The nanobody covers a surface of its target, a DUF736 domain-containing protein, that is built mostly from β-strands and their adjoining loops. Hydrophobic side chains lie there among polar and acidic ones, and all three of the binder's complementarity-determining regions (CDRs) make contact.

Target sequence: MATIGTFTQTDTGFSGDITTLTINAEKVSIVMVDDGTHENAPTHRVYLGKAEIGAGWAKVSTEKREYLSVKIDDPSLPAPLYARLFADEGGRTHSLIWSRTEDRSSNRSAGARPGRRRQG

Starting nanobody: QVQLVESGGGMVQPGGSLRLSCAASGFPFHLFDLSWVRRAPGKGPEWVSTIRFVEGTTNYADSVKGRFTISRDNAKNTLYLQMNSLKPEDTALYYCAASGLGSAPLHWGQGTQVTVSS

Structure prediction before any mutation:
């Protein structure tokens, strides 16, 4: 698990940076979208400048915490980057948290059992 | 341009009821968490209640639980606070606030005065 970015609220969503060993993206914007006519439609789109590089889905964790599930996928990436955006303590900033997808806990929420849901 | 405008405040006797409204514009209301915060004379701000946009979950301060009900109408971009069994200690300037995903409030209204006269 790693913090790969720090974001602050804006009128249209969030703005911040993403930094890993190979990624150094500044002025990344996560922008609210009002086209959610479908249950699975994204609530946000992710931009670097004018380039759309991903999307986000607002969710609640099993611990009842709100977060944004973020997918970044761009032709320069060998695979999509998945991370979660959580408010930091005090709510003034948000941290973008990445974990390795081979982790059993991070695979459970992505519809890993498509024919069966854990309802109730 | 973002606006939050509270209304419905006034003077009421102890045990009475009021319904506050907060009309919102200039932002995607349905994607924000919404809160009521109050400021009594000579005191700092006190959180009253929050309603989340994800799942519509509501939370209340202990001092108002069971007496106050928060609700939202996304079609009308309006936040409400139904206040019942009002007490003199509920006298305050009541603000609505909007925030993203567990954040501190980003937008505030100007407030509406509630006075519970003993």
């Amino acid at each position: 698990m790693a913090t790969i970015g720090t974001f602050t609220q804006t009128d249209t969503g969030f703005s911040g940076d993403i930094t890993t060993l190979t990624i150094n993206a500044e002025k990344v914007s996560i922008v609210m979208v009002d086209d959610g006519t479908h249950e699975n439609a994204p609530t946000h789109r992710v931009y670097l400048g004018k380039a759309e590089i991903g999307a986000g889905w607002a969710k609640v964790s099993t611990e009842k915490r709100e977060y944004l599930s973020v997918k970044i996928d761009d032709p320069s990436l060998p695979a999509p980057l998945y991370a979660r955006l959580f408010a930091d303590e005090g709510g003034r900033t948000h941290s973008l948290i990445w974990s390795r997808t081979e982790d059993r806990s991070s695979n459970r929420s992505a519809g890993a059992r498509p024919g069966r849901r854990r309802q109730g | 341009q973002v606006q939050l405008v509270e209304s419905g405040g006034g003077m009421v006797q102890p045990g009475g009821s009021l319904r506050l409204s907060c009309a919102a514009s200039g932002f995607p209301f349905h994607l924000f968490d919404l809160s009521w915060v109050r400021r009594a004379p000579g005191k700092g701000p006190e959180w009253v209640s929050t309603i989340r946009f994800v799942e519509g979950t509501t939370n209340y301060a202990d001092s108002v639980k069971g007496r106050f009900t928060i609700s939202r109408d996304n079609a009308k971009n309006t936040l409400y606070l139904q206040m019942n069994s009002l007490k003199p200690e509920d006298t305050a300037l009541y603000y609505c606030a909007a925030s993203g995903l567990g954040s501190a409030p980003l937008h505030w209204g100007q407030g509406t005065q509630v006075t519970v006269s003993s």

All structures and effects on binding described here are computational predictions, not measurements. Residues are numbered sequentially along each chain, without an antibody scheme. Each trial mutates the best binder so far, the incumbent, and is compared with it.

## Trial 1: positions 52, 102 and 106

The combination of R52->L in CDR2 with G102->S and L106->Y in CDR3 ranks far worse than the starting design. Originally, R52 hydrogen-bonds to the backbone of target K64 and rests against target E66, the G102 backbone bonds to that glutamate, and L106 touches target Q9. The variant cannot be placed reliably, so its contacts offer no explanation.

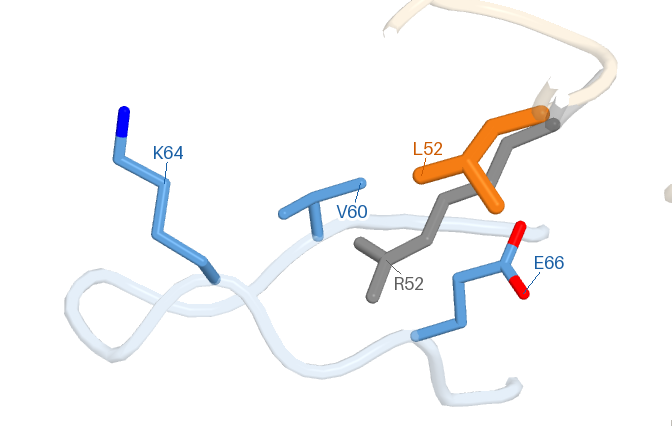
R52->L overlaid on the earlier design's pose, with the old side chain in gray, the new in orange, and target V60, K64 and E66 in blue. Here and below, any dashes link polar atoms that lie close in one sampled model; the text goes by what most predictions agree on, which may be fewer bonds.

## Trial 2: positions 52, 103 and 107

Together, R52->Q, S103->E and H107->Y are strongly disfavored by the calculation. In the incumbent's CDR3, S103 lies against target Q9 and hydrogen-bonds to target H94, while H107 only grazes target D11. Again no dependable complex emerges, and no single mutation can be blamed.

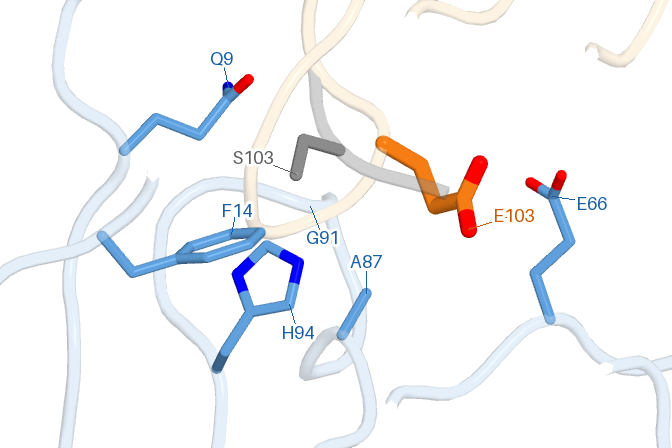
S103->E superimposed on the earlier design's pose, near target Q9, E66 and H94.

## Trial 3: position 30

H30->K in CDR1 ranks better and is carried forward. Histidine merely rests against target D34, whereas lysine keeps that contact and adds a salt bridge. A long, flexible polar side chain probably reaches this loop carboxylate more easily. Elsewhere, binder F53 gains contact with target T43, and binder H107 hydrogen-bonds to target D11.

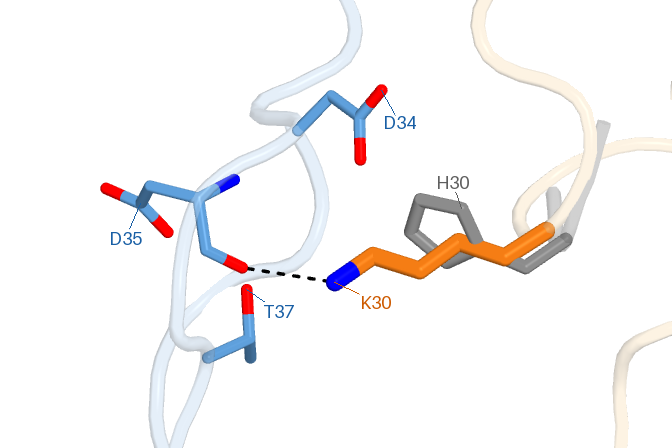
H30->K beside target D34, D35 and T37.

## Trial 4: position 102

With G102->N, predicted affinity is lower. The backbone hydrogen bond to target E66 survives, but the new side chain adds no contact. Binder V54 and L101 gain packing against target E66 and Y67, respectively, while binder R52 loses a salt bridge to E66. The larger residue may disturb the arrangement around this glutamate.

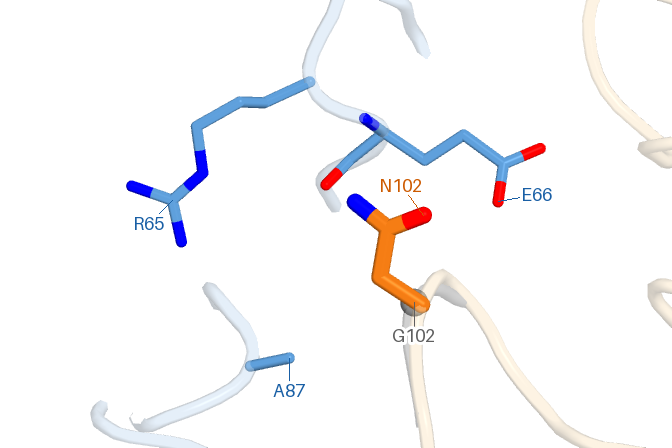
G102->N with target R65, E66 and A87.

## Trial 5: positions 53, 57 and 100

The variant carrying F53->L and T57->Y in CDR2 and G100->Q in CDR3 is superior by the score and becomes the incumbent. L53 keeps contact with target A58 but gives up target T43. Y57 reaches target V60 and K64, where threonine had no steady partner.

G100 offered only a backbone hydrogen bond to target Q9. Glutamine bonds to Q9 and to the backbone of target T10 and G13, and lies against target G13 and F14. Binder S103 also switches its hydrogen bond from target H94 to Q9. These additions apparently outweigh the loss of binder R52's salt bridge and L101's packing with target E66, although the trial does not separate the three mutations.

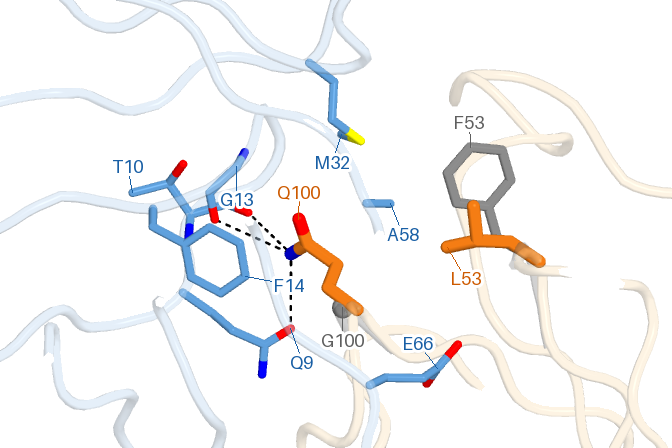
G100->Q and F53->L with target Q9, T10, G13, F14 and A58.

## Trial 6: position 52

The calculation favors R52->S, and the mutation is retained. Arginine lay along target E66 and bonded to the backbone of target K64. Serine instead hydrogen-bonds directly to E66, and binder L101 regains its packing on that residue. A compact hydroxyl donor may satisfy the glutamate while leaving room for CDR3.

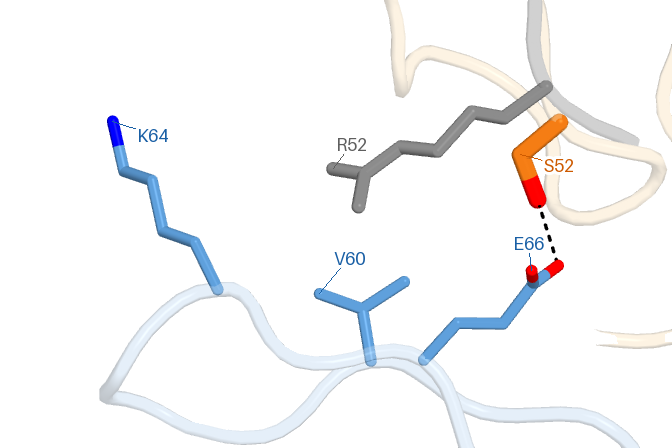
R52->S near target V60, K64 and E66.

## Trial 7: positions 28, 31 and 32

Changing CDR1 by P28->I, L31->F and F32->I gives much lower predicted affinity. All three positions still touch target M32, F31 keeps leucine's other partners, and I28 extends to target V33 and D34. CDR3 gains contacts too, but binder S52 loses its hydrogen bond to target E66. The contacts do not readily explain so large a decline.

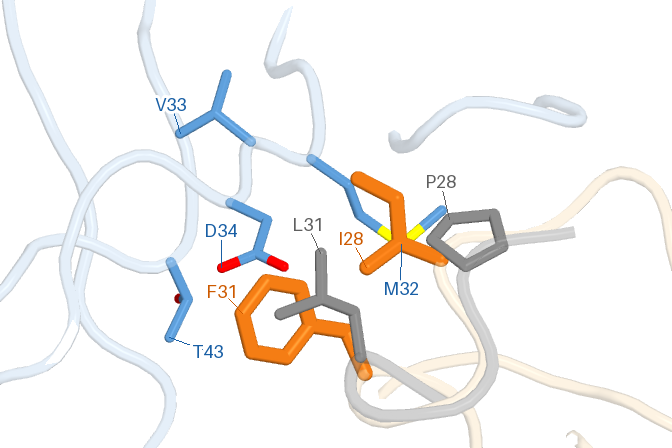
L31->F and P28->I with target M32, V33, D34 and T43.

## Trial 8: position 100

Q100->L is inferior by the score. Leucine packs against target G13, F14 and M32, and its backbone bonds to target H94, but glutamine's hydrogen bonds to target Q9, T10 and G13 disappear. Binder A104 also loses its backbone bond to Q9. This suggests that the site rewards a polar amide over hydrophobic bulk of similar size.

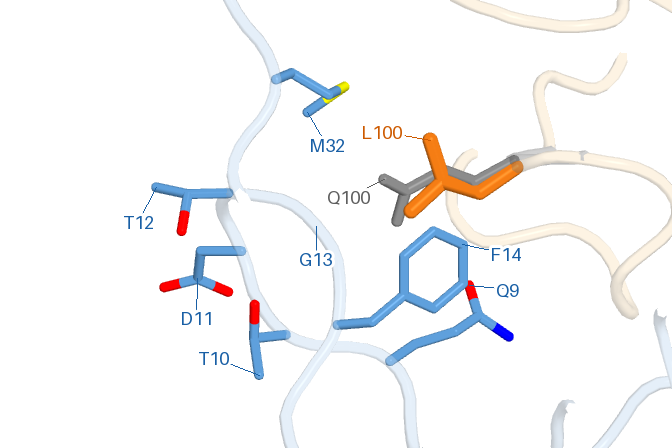
Q100->L beside target Q9, T10, G13, F14 and M32.

## Trial 9: positions 53, 104 and 106

The reversion L53->F, joined by A104->G and L106->R, ranks far worse. F53 still touches target A58. G104 keeps the backbone bond to target G91 but loses that to target Q9, while R106 forms a salt bridge with target D11. Binder L31 also parts from target D34, and binder G102 loses its bond to target E66. The new charge pair apparently cannot compensate.

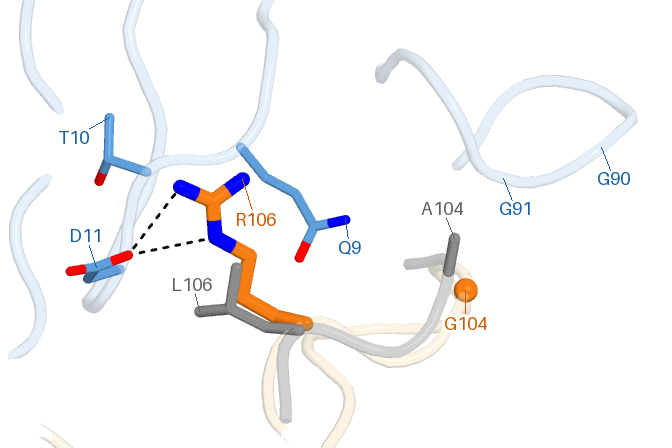
L106->R and A104->G near target Q9, D11 and G91.

## Trial 10: position 32

F32->M leaves predicted affinity essentially unchanged, and the incumbent keeps phenylalanine. Either side chain rests against the target's own M32, and binder Q100 adds a backbone bond to target H94 in the variant. Hydrophobic contact seems sufficient here, with no need for an aromatic ring.

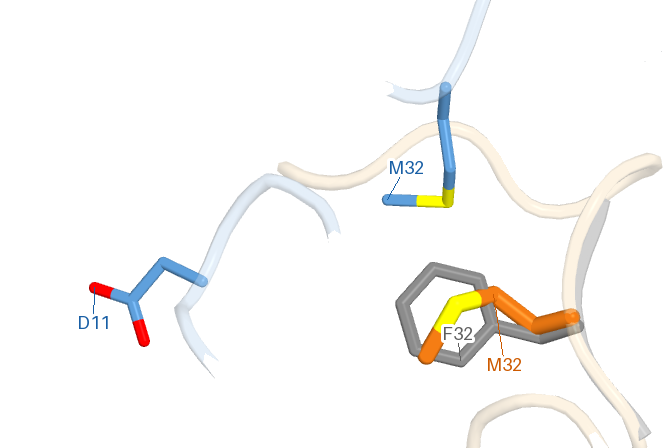
Binder F32->M with target D11 and M32.

## Trial 11: positions 52, 57 and 106

S52->Y, Y57->T and L106->R together are far inferior by the score. Y52 packs against target V60 and E66 in place of serine's hydrogen bond, T57 still touches V60, and R106 again pairs with target D11. Binder Q100 loses its bond to the backbone of target G13. The lost hydrogen bonds may matter, but individual effects remain unresolved.

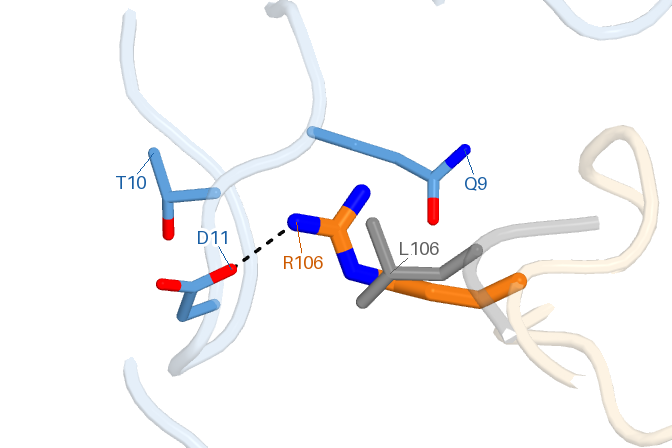
L106->R beside target Q9, T10 and D11.

## Trial 12: position 53

L53->Y is disfavored by the calculation. Tyrosine retains contact with target A58, and both its backbone and that of binder V54 now bond to target E66. However, binder S52 loses its bond to E66, and binder L31 separates from target D34 and T43. Accommodating the phenol ring may displace these neighbors.

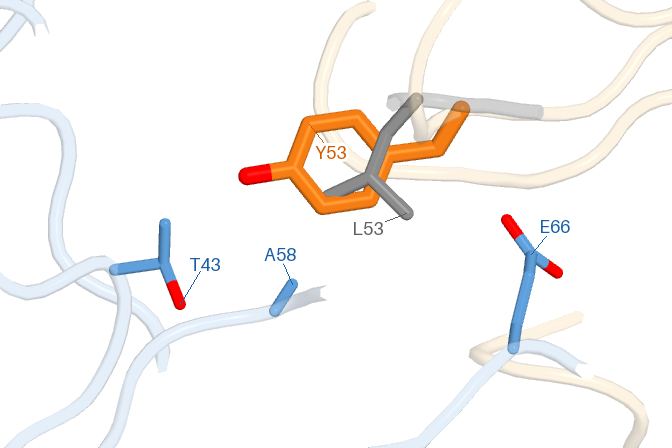
L53->Y among target T43, A58 and E66.

## Trial 13: glutamine at position 30

K30->Q ranks about level with the incumbent and is not adopted. A hydrogen bond to target D34 replaces the salt bridge, which suggests that a neutral donor serves as well as a positive charge.

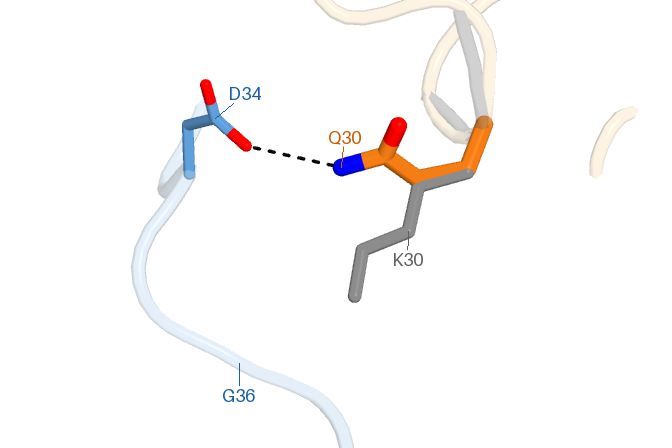
K30->Q next to target D34 and G36.

## Trial 14: arginine at position 30

With K30->R, the calculation shows no clear preference, so lysine stays. Arginine preserves the salt bridge to target D34 and adds packing against it. Once a polar partner reaches this aspartate, further contact appears to add little.

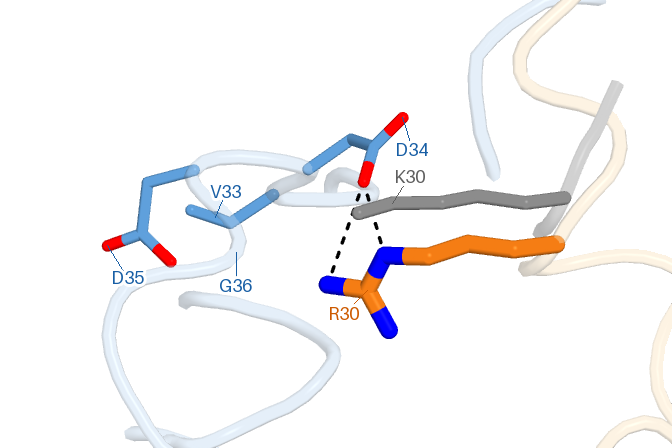
K30->R alongside target V33, D34, D35 and G36.

## Trial 15: position 33

Predicted affinity is much lower after D33->K in CDR1. The aspartate sits close to the like-charged target E66, so charge reversal might seem helpful, yet lysine touches E66 without forming a salt bridge. Binder L101 and G102 lose their contacts with that glutamate, and binder Q100 loses its bond to target G13. The longer side chain plausibly unsettles CDR3.

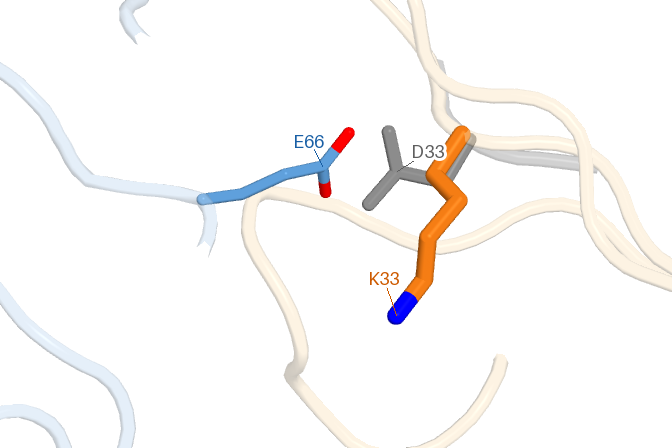
D33->K beside target E66.

## Trial 16: histidine at position 101

L101->H in CDR3 ranks worse. Leucine lies against target F14, E66 and L68, with its backbone bonded to target H94. Histidine gives up F14 and H94, adding contact with target A58 and Y67 and a bond to the backbone of target K59. Binder S52 and G102 both lose their bonds to E66. A polar ring seems poorly suited to this largely hydrophobic patch.

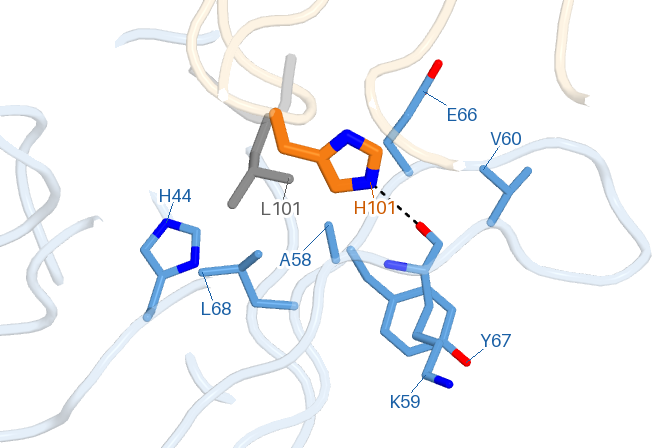
L101->H with target A58, K59, E66, Y67 and L68.

## Trial 17: tyrosine at position 101

The calculation strongly disfavors L101->Y. Tyrosine keeps the contacts with target F14, L68 and H94 and reaches target H44 and A58. It no longer touches target E66, however, and binder G102 loses its bond there. As with histidine, a rigid ring may fit less well than branched leucine.

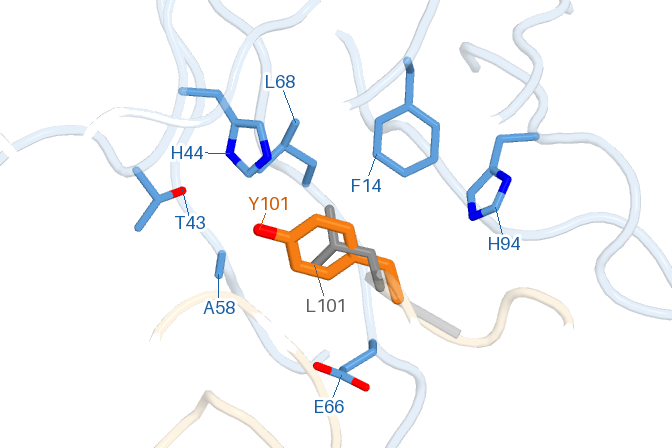
L101->Y among target F14, H44, A58, E66 and L68.

## Trial 18: positions 52, 57 and 104

Combining S52->Y, Y57->T and A104->L yields a design that is inferior by the score. L104 preserves alanine's backbone bonds and adds packing against target G90, G91 and R92. Meanwhile, T57 loses touch with target V60, and neither Y52 nor binder G102 hydrogen-bonds to target E66. These losses may account for the result, leaving the effect of L104 itself unknown.

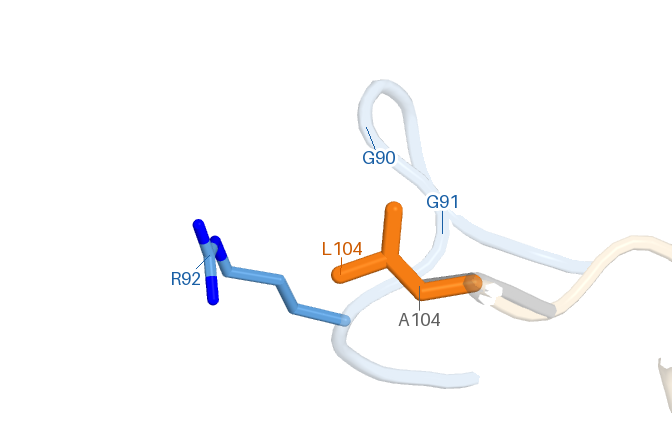
A104->L beside target G90, G91 and R92.

## The resulting design and the target's preferences

The best design is the incumbent from trial 6, which carries H30->K, R52->S, F53->L, T57->Y and G100->Q. It ranks far better than the starting nanobody, and its interface is predicted with confidence.

Final nanobody: QVQLVESGGGMVQPGGSLRLSCAASGFPFKLFDLSWVRRAPGKGPEWVSTISLVEGYTNYADSVKGRFTISRDNAKNTLYLQMNSLKPEDTALYYCAASQLGSAPLHWGQGTQVTVSS

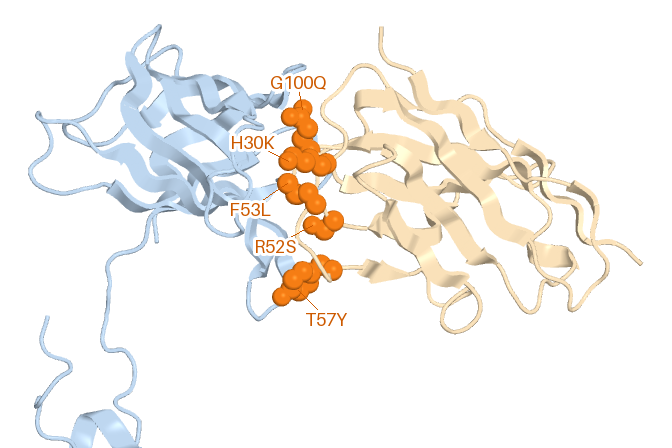
The final complex, with the target in pale blue, the binder in pale orange, and side chains that differ from the start as orange spheres.

In CDR3, the predictions favor glutamine at position 100, hydrogen-bonding to target Q9 and the nearby backbone, and leucine at 101 against target F14 and L68. Binder G102 and A104 supply backbone bonds, the former to target E66 and the latter to target Q9 and G91.

In CDR2, they favor a small hydroxyl donor at 52 facing target E66, with binder L53, V54 and Y57 covering the target strand from A58 to V60. In CDR1, position 30 suits a long donor toward target D34, whether lysine, arginine or glutamine. Binder P28, L31 and either phenylalanine or methionine at 32 provide hydrophobic contact with target M32.

The predictions argue against lysine at 33, tyrosine at 53, leucine at 100, histidine or tyrosine at 101, and asparagine at 102. Tyrosine at 52, arginine at 106 and the hydrophobic exchanges at 28, 31 and 32 in trial 7 occur only in unfavorable combinations, so the case against each is weaker. Overall, the calculation favors preserving the hydrogen bonds around target Q9 and E66 over adding contacts at their expense.